How does a protein grip a surface made of exposed strands, an acidic loop and the side of a helix? Strand edges offer backbone hydrogen bonds, carboxylates need polar partners, and the nonpolar patches between them need cover. This is the problem posed by general secretion pathway protein G from Desulfobotulus, possibly shown here as a single domain.

Target: MIDILQRLVLAAAVSGAIALNMDEIQGFYEETMTASQRVTAAGDLRSISIMLDYEFMQSGRYPSERNFERWLQQRFQENELRELNRDQWGNTYRYSTGPDRRSFVLASAGPDGEFDTEDDMIRTGP

Starting nanobody: QVQLVESVGGLVQPGDSLRLSCAASGPLSYFRNLAWFRQVPGKEREFVSHIVLEVFKRYADSVEGRFTISRDSAKRTVYLQMNTLAPEDTAAYYCAATSDRMIYPKNPKSYDSWGQGTLVTVSS

Here is the predicted structure of the unmutated complex.
Amino acid sequence: MIDILQRLVLAAAVSGAIALNMDEIQGFYEETMTASQRVTAAGDLRSISIMLDYEFMQSGRYPSERNFERWLQQRFQENELRELNRDQWGNTYRYSTGPDRRSFVLASAGPDGEFDTEDDMIRTGP
Amino acid sequence: QVQLVESVGGLVQPGDSLRLSCAASGPLSYFRNLAWFRQVPGKEREFVSHIVLEVFKRYADSVEGRFTISRDSAKRTVYLQMNTLAPEDTAAYYCAATSDRMIYPKNPKSYDSWGQGTLVTVSS
Repeated sequence: MIDILQRLVLAAAVSGAIALNMDEIQGFYEETMTASQRVTAAGDLRSISIMLDYEFMQSGRYPSERNFERWLQQRFQENELRELNRDQWGNTYRYSTGPDRRSFVLASAGPDGEFDTEDDMIRTGP
Repeated sequence: QVQLVESVGGLVQPGDSLRLSCAASGPLSYFRNLAWFRQVPGKEREFVSHIVLEVFKRYADSVEGRFTISRDSAKRTVYLQMNTLAPEDTAAYYCAATSDRMIYPKNPKSYDSWGQGTLVTVSS
């Protein structure tokens, strides 16, 4: 009887401590997931940029803006990579080239999904 | 690694125009990502404009439609044309550059080279 009561009191105290700290635990998970997404997003932009540079080395030009999404899908399939047609937050990339297709800017809108905000990450080429 | 030298700013009246220039010397890789920031004393540096190889131009909401960023590759110079100036545009203006290909354009921490700053004062 007394040992059961002591265990119930301890269980209630432990459950209360977990409940009181749940927001901090969730906040830590969200910070960790966001940091991980940003690291992965930077890696994805680098991977796409490397494929763009390889195309430039082979053909002398970056893909046109109009053909970029199709070109990107083909590179995923040919290299058996995971699909990189959307950023870590599910948004399409913004891709721009110079007039002779010898330079590019590739942009991810980041977590807020809005371009031209502080979350934007870009990679430039060559 | 790169040196950035801004033109002299000035004192102007509301509605006036002013053009800032920033000459870059050093590795050509730093001339790829160029930006303008501004700072009012006691406040953080605020993003104004960014340019990448004349391909991509970006502006802060507060200056869009009034300011234009451009560059001259032969002179290794970036410009900021400021039209319809208002007293709230009064600040020290800084040009900034980085050789990094992966940046957050609106974040001052993305840039590792900065000019000395030039004061623009719009009378009230």

Numbering runs sequentially along each chain, not by an antibody scheme. All structures and effects on binding described here are computed, and none is measured in a laboratory. Each trial swaps residues in the incumbent, the best nanobody so far, and is compared with it.

## Trial 1: Position 105

What does P105->L do in CDR3?

Prediction: It is expected to reduce affinity. Proline rests against target I122, and with leucine the complex cannot be placed reliably. Both are nonpolar, so the ring's restraint on the loop may be what matters.

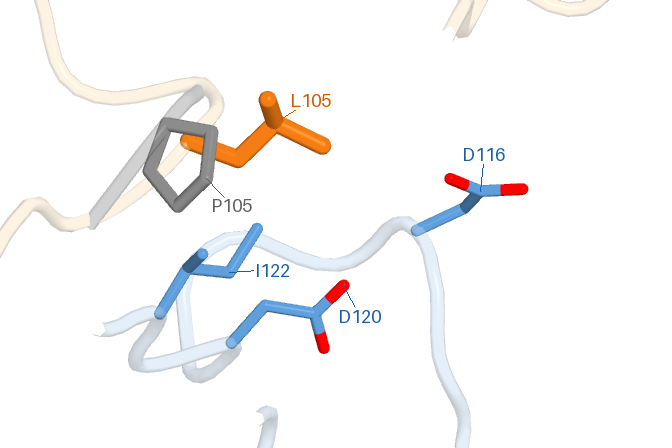
P105->L beside target D116, D120 and I122, with the old side chain gray, the new one orange and target residues blue. Each close-up shows one of several predicted models, with close polar atoms joined by dashes; a bond that most other predictions lack is treated as absent in the text.

## Trial 2: Position 58

How does R58->H fare in CDR2?

Prediction: The effect is negative. Arginine forms a salt bridge with target D116, which the shorter, mostly neutral histidine would struggle to match. The variant's placement is too uncertain to check this.

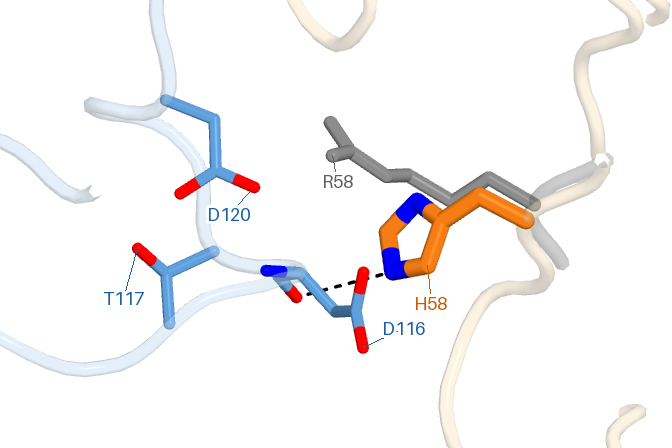
R58->H with target D116, T117 and D120.

## Trial 3: Positions 103 and 104

What follows from I103->N with Y104->G in CDR3?

Prediction: A large loss. Isoleucine lies against target I122 and pairs with its backbone, while tyrosine covers target D119, D120 and M121. No dependable pose emerges. Removing so much packing surface plausibly loosens the loop.

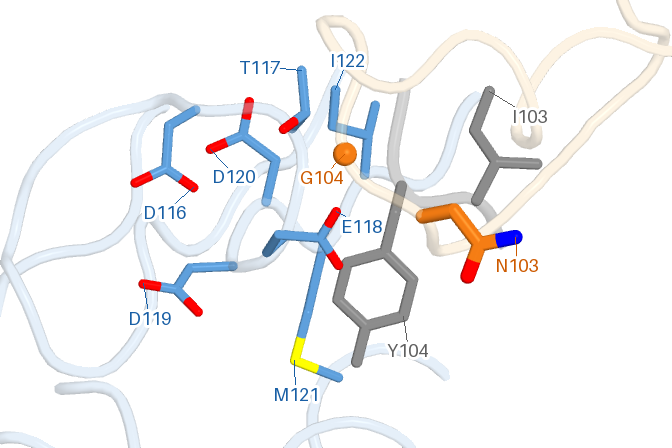
Y104->G and I103->N along target D116 through I122.

## Trial 4: Positions 53 and 58

Suppose L53->I accompanies R58->H in CDR2?

Prediction: The pair is inferior by the score. Leucine only grazes target S103 and G125, and the new binding geometry is unresolved. Since R58->H loses alone, isoleucine evidently fails to rescue it.

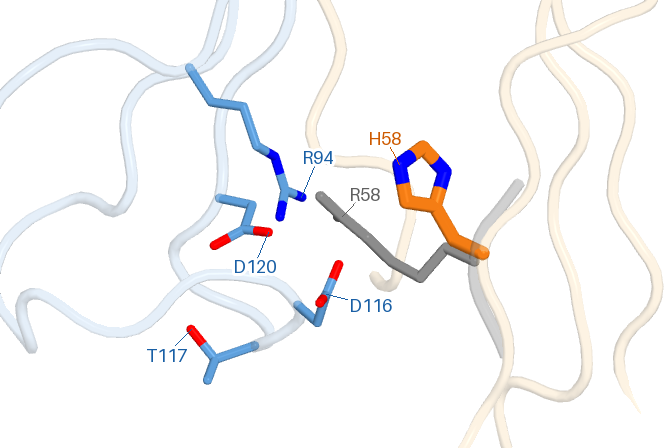
R58->H with target R94, D116, T117 and D120.

## Trial 5: Positions 102 and 104

What about M102->Y with Y104->H in CDR3?

Prediction: Computed affinity decreases. Methionine nestles among target A42, L45, R46, M121 and R123. A rigid ring may fit there poorly, or histidine may cover target D119 to M121 less well than tyrosine. Without a trustworthy pose, both remain guesses.

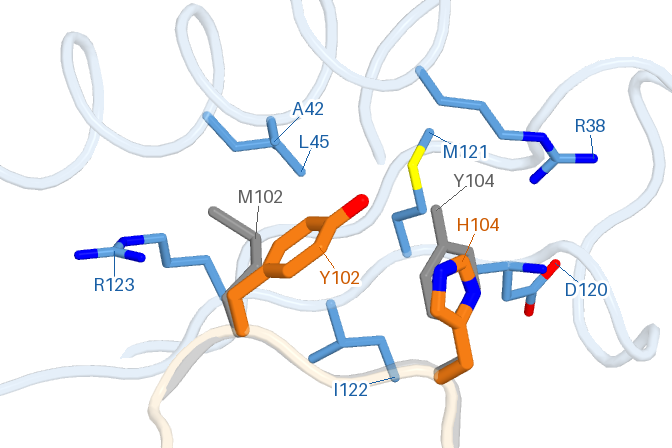
M102->Y and Y104->H near target R38, A42, L45 and D120 through R123.

## Trial 6: All three CDRs

What happens with N33->H, F56->N, R101->Q and N107->R together?

Prediction: They are expected to enhance affinity, and this becomes the incumbent. In CDR1, H33 settles on target I122, which asparagine only brushed. In CDR2, N56 keeps contact with target V105 and adds a hydrogen bond to target S96.

In CDR3, R101 had a salt bridge to target D53 and a hydrogen bond to target S49, but sat near the like charge of target R123. Glutamine gives these up and hydrogen-bonds to R123 instead. Position 107, previously without a steady partner, now forms a salt bridge with target D119 and bonds to the target E118 backbone, despite nearby target R38.

Binder R58 loses its salt bridge along the way. Better charge matching may explain the gain, but no single swap can claim it.

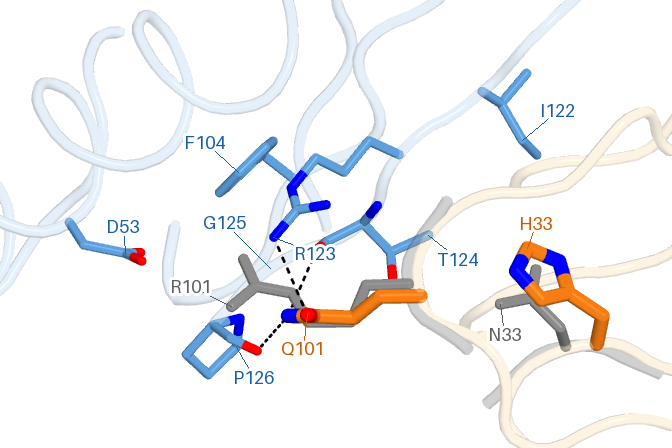
R101->Q and N33->H with target D53, F104 and I122 through P126.

## Trial 7: Position 53

What does L53->F do in CDR2?

Prediction: The effect is positive, and the swap is carried forward. Leucine by now touches target S103, F104 and V105. Phenylalanine keeps S103 and V105 and trades F104 for target T124, suggesting that a broad ring spans these strands better.

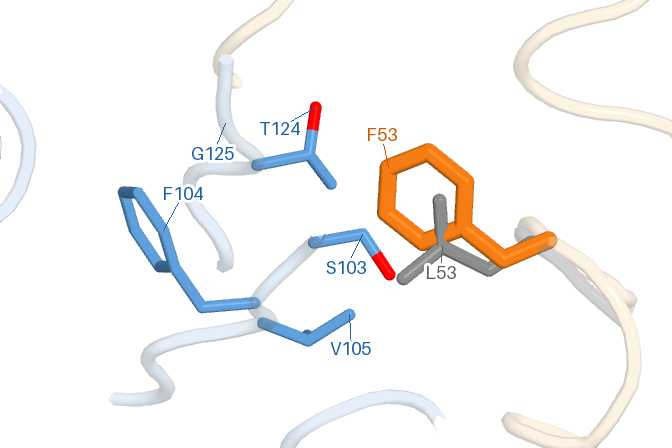
L53->F with target S103, F104, V105, T124 and G125.

## Trial 8: Positions 106 and 107

How do K106->P and R107->K fare in CDR3?

Prediction: Computed affinity decreases sharply. K106 lies along target D116 to E118 and bonds to the D116 backbone, while R107 engages target E118 and D119. The variant finds no convincing pose. Proline may distort the loop, and lysine keeps arginine's charge but lacks its broad hydrogen-bonding group.

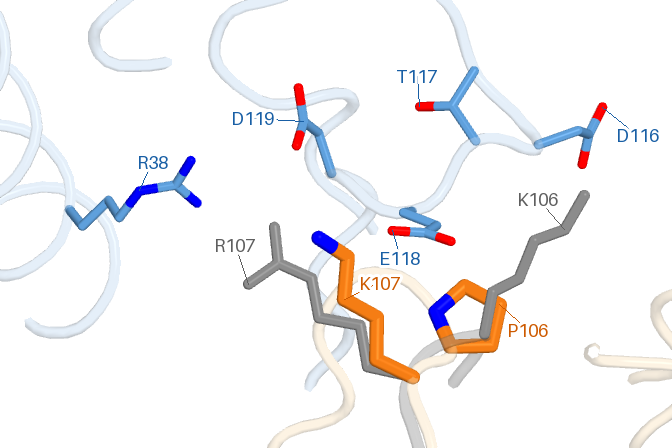
K106->P and R107->K, laid onto the earlier design's pose, with target R38 and D116 through D119.

## Trial 9: Positions 106 and 108

And K106->Y with P108->F, also in CDR3?

Prediction: A gain, giving a new incumbent. Tyrosine keeps lysine's packing along target D116 to E118, hydrogen-bonds to D116 and reaches target D120, which binder Y104 releases. An acidic loop can apparently accept a neutral, polar ring. Neither residue at 108 holds a lasting target contact, though that swap could contribute through loop shape.

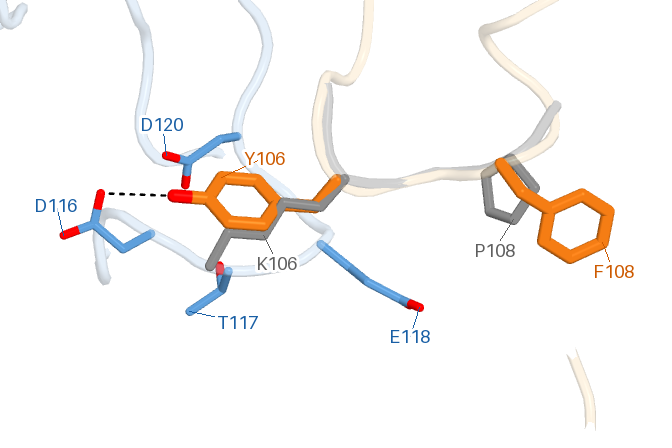
K106->Y and P108->F with target D116, T117, E118 and D120.

## Trial 10: Position 32

What follows from R32->Y in CDR1?

Prediction: It is expected to reduce affinity greatly. Arginine hydrogen-bonds to target T124 and the backbone of P126, the last residue shown, whereas tyrosine merely skims them. Binder I103 also stops packing on target I122. A long, flexible donor seems to suit this chain end.

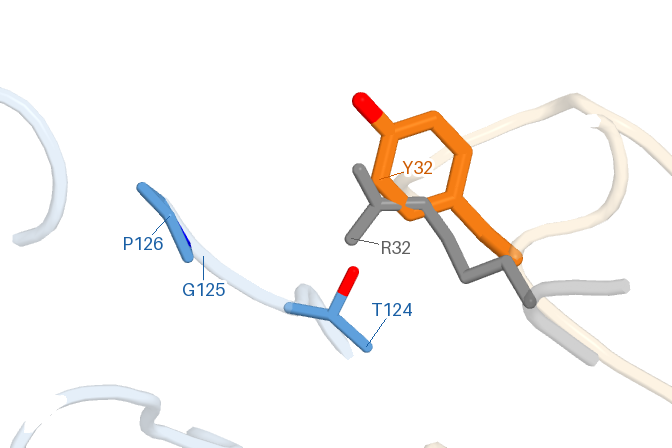
R32->Y with target T124, G125 and P126.

## Trial 11: Position 106

What does Y106->G do in CDR3?

Prediction: The effect is strongly negative. Tyrosine's hydrogen bond and broad cover of the acidic loop shrink to a faint touch on target E118, and binder I103 again slips off target I122. The side chain appears to anchor CDR3, though glycine's flexibility may add to the cost.

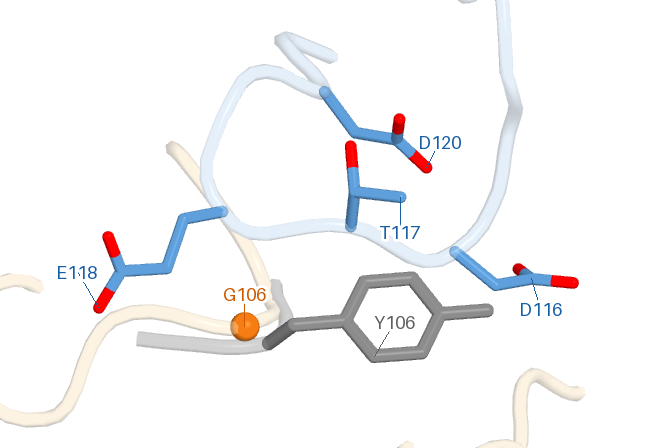
Y106->G with target D116, T117, E118 and D120.

## Trial 12: Position 102

How does M102->L fare in CDR3?

Prediction: Computed affinity is essentially unchanged, and methionine stays. Leucine meets the same target residues, A42, L45, M121 and R123. This hollow between helix and strand seems content with either medium-sized nonpolar side chain.

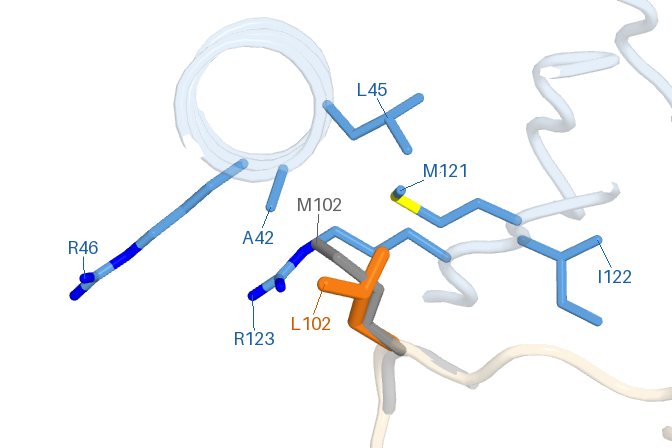
M102->L with target A42, L45, R46, M121, I122 and R123.

## Trial 13: Positions 32, 58, 103 and 107

What about R32->S, R58->D, I103->T and R107->A, spread across the CDRs?

Prediction: The variant is far inferior by the score. R32 and R107 hold opposite ends of the target's D119 to P126 stretch, while I103 and now R58 lean on target I122. No reliable complex results. Losing three arginines and adding a carboxylate near an acidic loop is a likely burden, but the blame cannot be divided.

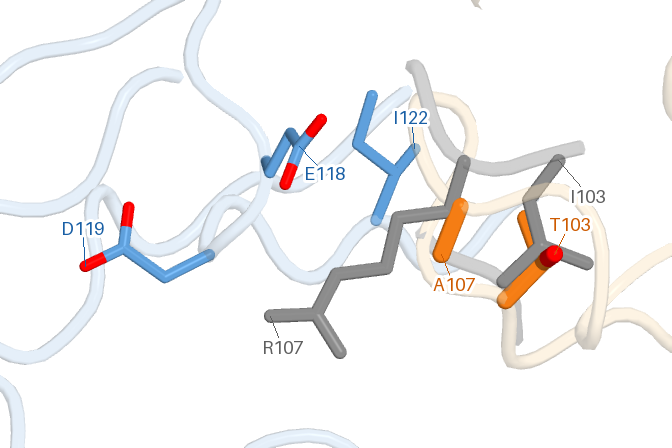
I103->T and R107->A with target E118, D119 and I122.

## Trial 14: Positions 53 and 58

Suppose F53->Y joins R58->H in CDR2?

Prediction: A large loss. Tyrosine keeps phenylalanine's packing and adds a hydrogen bond to the target G125 backbone. Histidine, however, leaves target I122 and hardly reaches target D116, and binder I103 loses its I122 packing too. Trial 2 makes histidine a suspect, although tyrosine is untested alone.

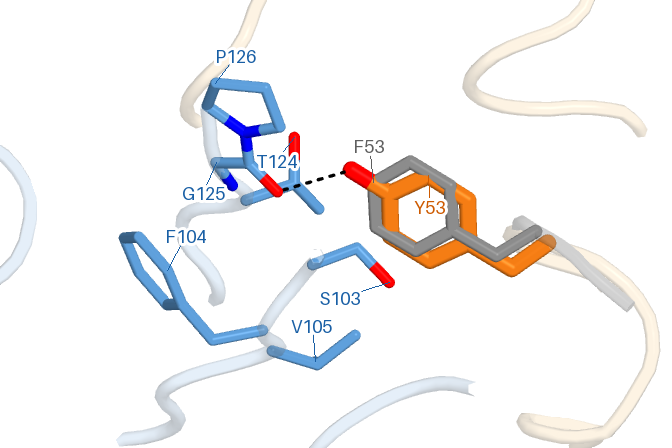
F53->Y with target S103 through V105 and T124 through P126.

## Trial 15: Position 104

What does Y104->F do in CDR3?

Prediction: Computed affinity decreases. The ring still lies on target D119 and M121 and even adds D120, so its contacts do not explain the result. The hydroxyl may simply suit these polar surroundings.

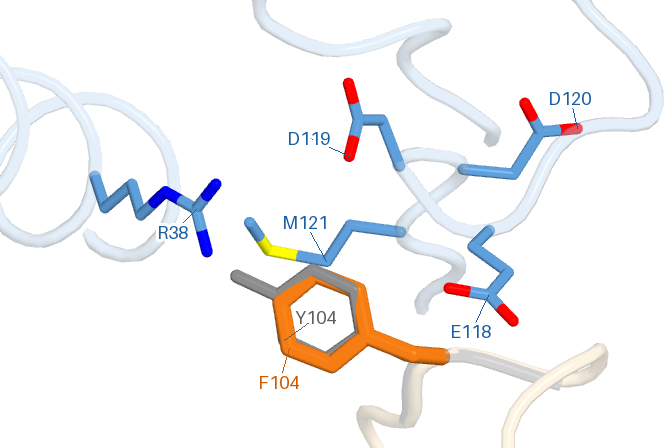
Y104->F with target R38 and E118 through M121.

## Trial 16: Positions 56, 58, 106 and 107

What follows from N56->S and R58->Q in CDR2, with Y106->F and R107->Y in CDR3?

Prediction: Together they are expected to reduce affinity substantially. Serine loses hold of target S96 and V105, phenylalanine lacks the hydrogen bond to target D116, and Y107 abandons target E118 and D119. Q58 gains hydrogen bonds to target D116 and D120, apparently too little compensation.

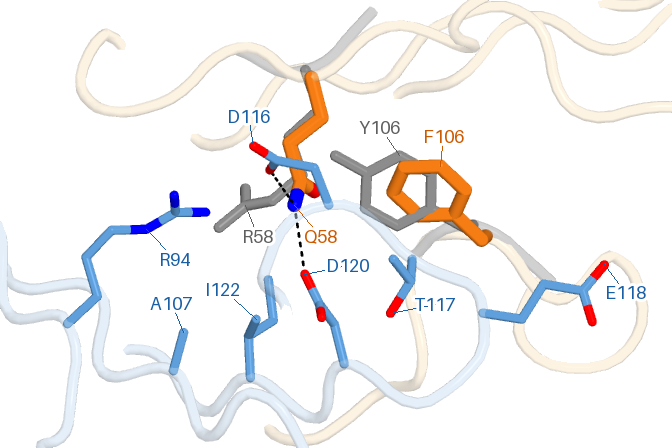
Y106->F and R58->Q with target R94, A107, D116 through E118, D120 and I122.

## Trial 17: Positions 56, 101, 102 and 107

How does N56->F in CDR2 fare with Q101->E, M102->W and R107->N in CDR3?

Prediction: The effect is strongly negative. F56 spreads across the target strands, and E101 gains a salt bridge to target R123 but loses the hydrogen bonds to target T124 and P126. Tryptophan no longer meets target L45, and N107 gives up the salt bridge to target D119. The new contacts seem not to repay those lost.

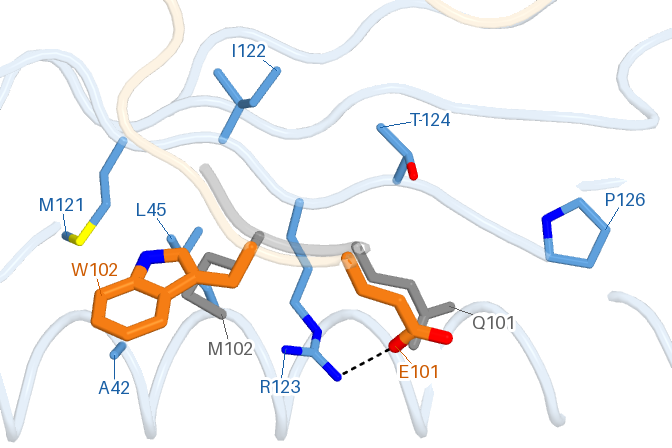
M102->W and Q101->E with target A42, L45, M121 through T124 and P126.

## Trial 18: Position 56

And N56->F alone?

Prediction: It is about level by the score, so asparagine stays. Phenylalanine trades the hydrogen bond to target S96 for packing across target S96 to G98 and S103 to V105, while binder F53 loses V105. The exchange looks even, which points to the CDR3 swaps as the source of trial 17's loss.

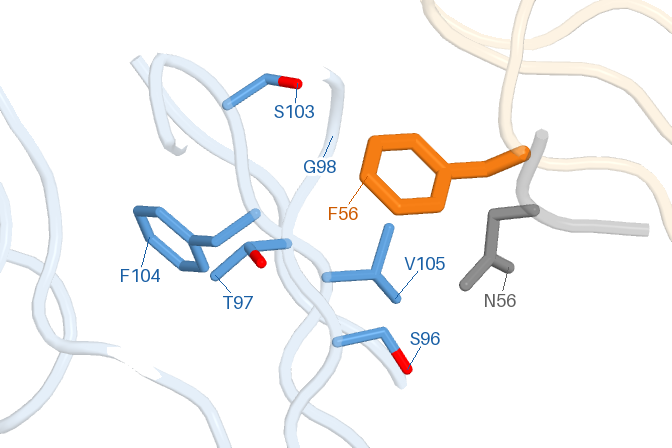
N56->F with target S96 through G98 and S103 through V105.

## What the target wants

The best design overall comes from trial 9 and includes the swaps from trials 6 and 7. It is far superior to the start by the score, and its interface is confidently modelled.

Final nanobody: QVQLVESVGGLVQPGDSLRLSCAASGPLSYFRHLAWFRQVPGKEREFVSHIVFEVNKRYADSVEGRFTISRDSAKRTVYLQMNTLAPEDTAAYYCAATSDQMIYPYRFKSYDSWGQGTLVTVSS

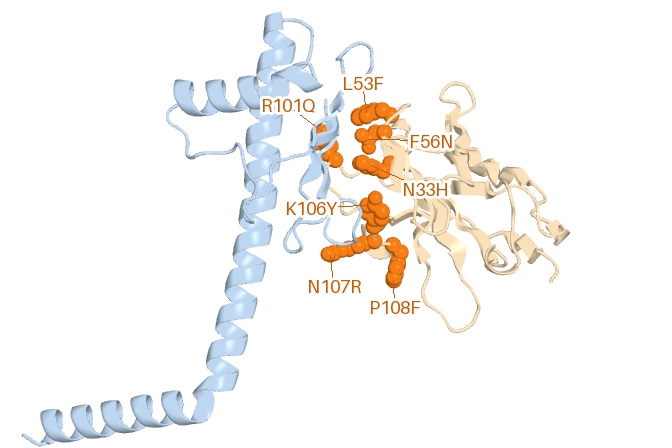
The final complex, with the target pale blue, the binder pale orange and side chains that differ from the start as orange spheres.

The predictions favor a CDR3 that pairs with the target strand, binder Q101 against target T124 and binder I103 against target I122. Binder H33, R58 and P105 gather around that same isoleucine. Position 102 takes methionine or leucine for the hollow by the helix.

Along the acidic loop, they favor tyrosines at binder 104 and 106 and arginine at 107, combining packing with polar groups. Binder R32 holds the target's chain end, phenylalanine suits 53, and 56 accepts asparagine or phenylalanine.

The single swaps to avoid are tyrosine at 32, histidine at 58, phenylalanine at 104, leucine at 105 and glycine at 106. Large rings at 102 and replacements for I103 or R107 also look unfavorable, though they are tried only in combination. An added hydrogen bond or salt bridge brings no predicted gain here when existing anchors are lost with it.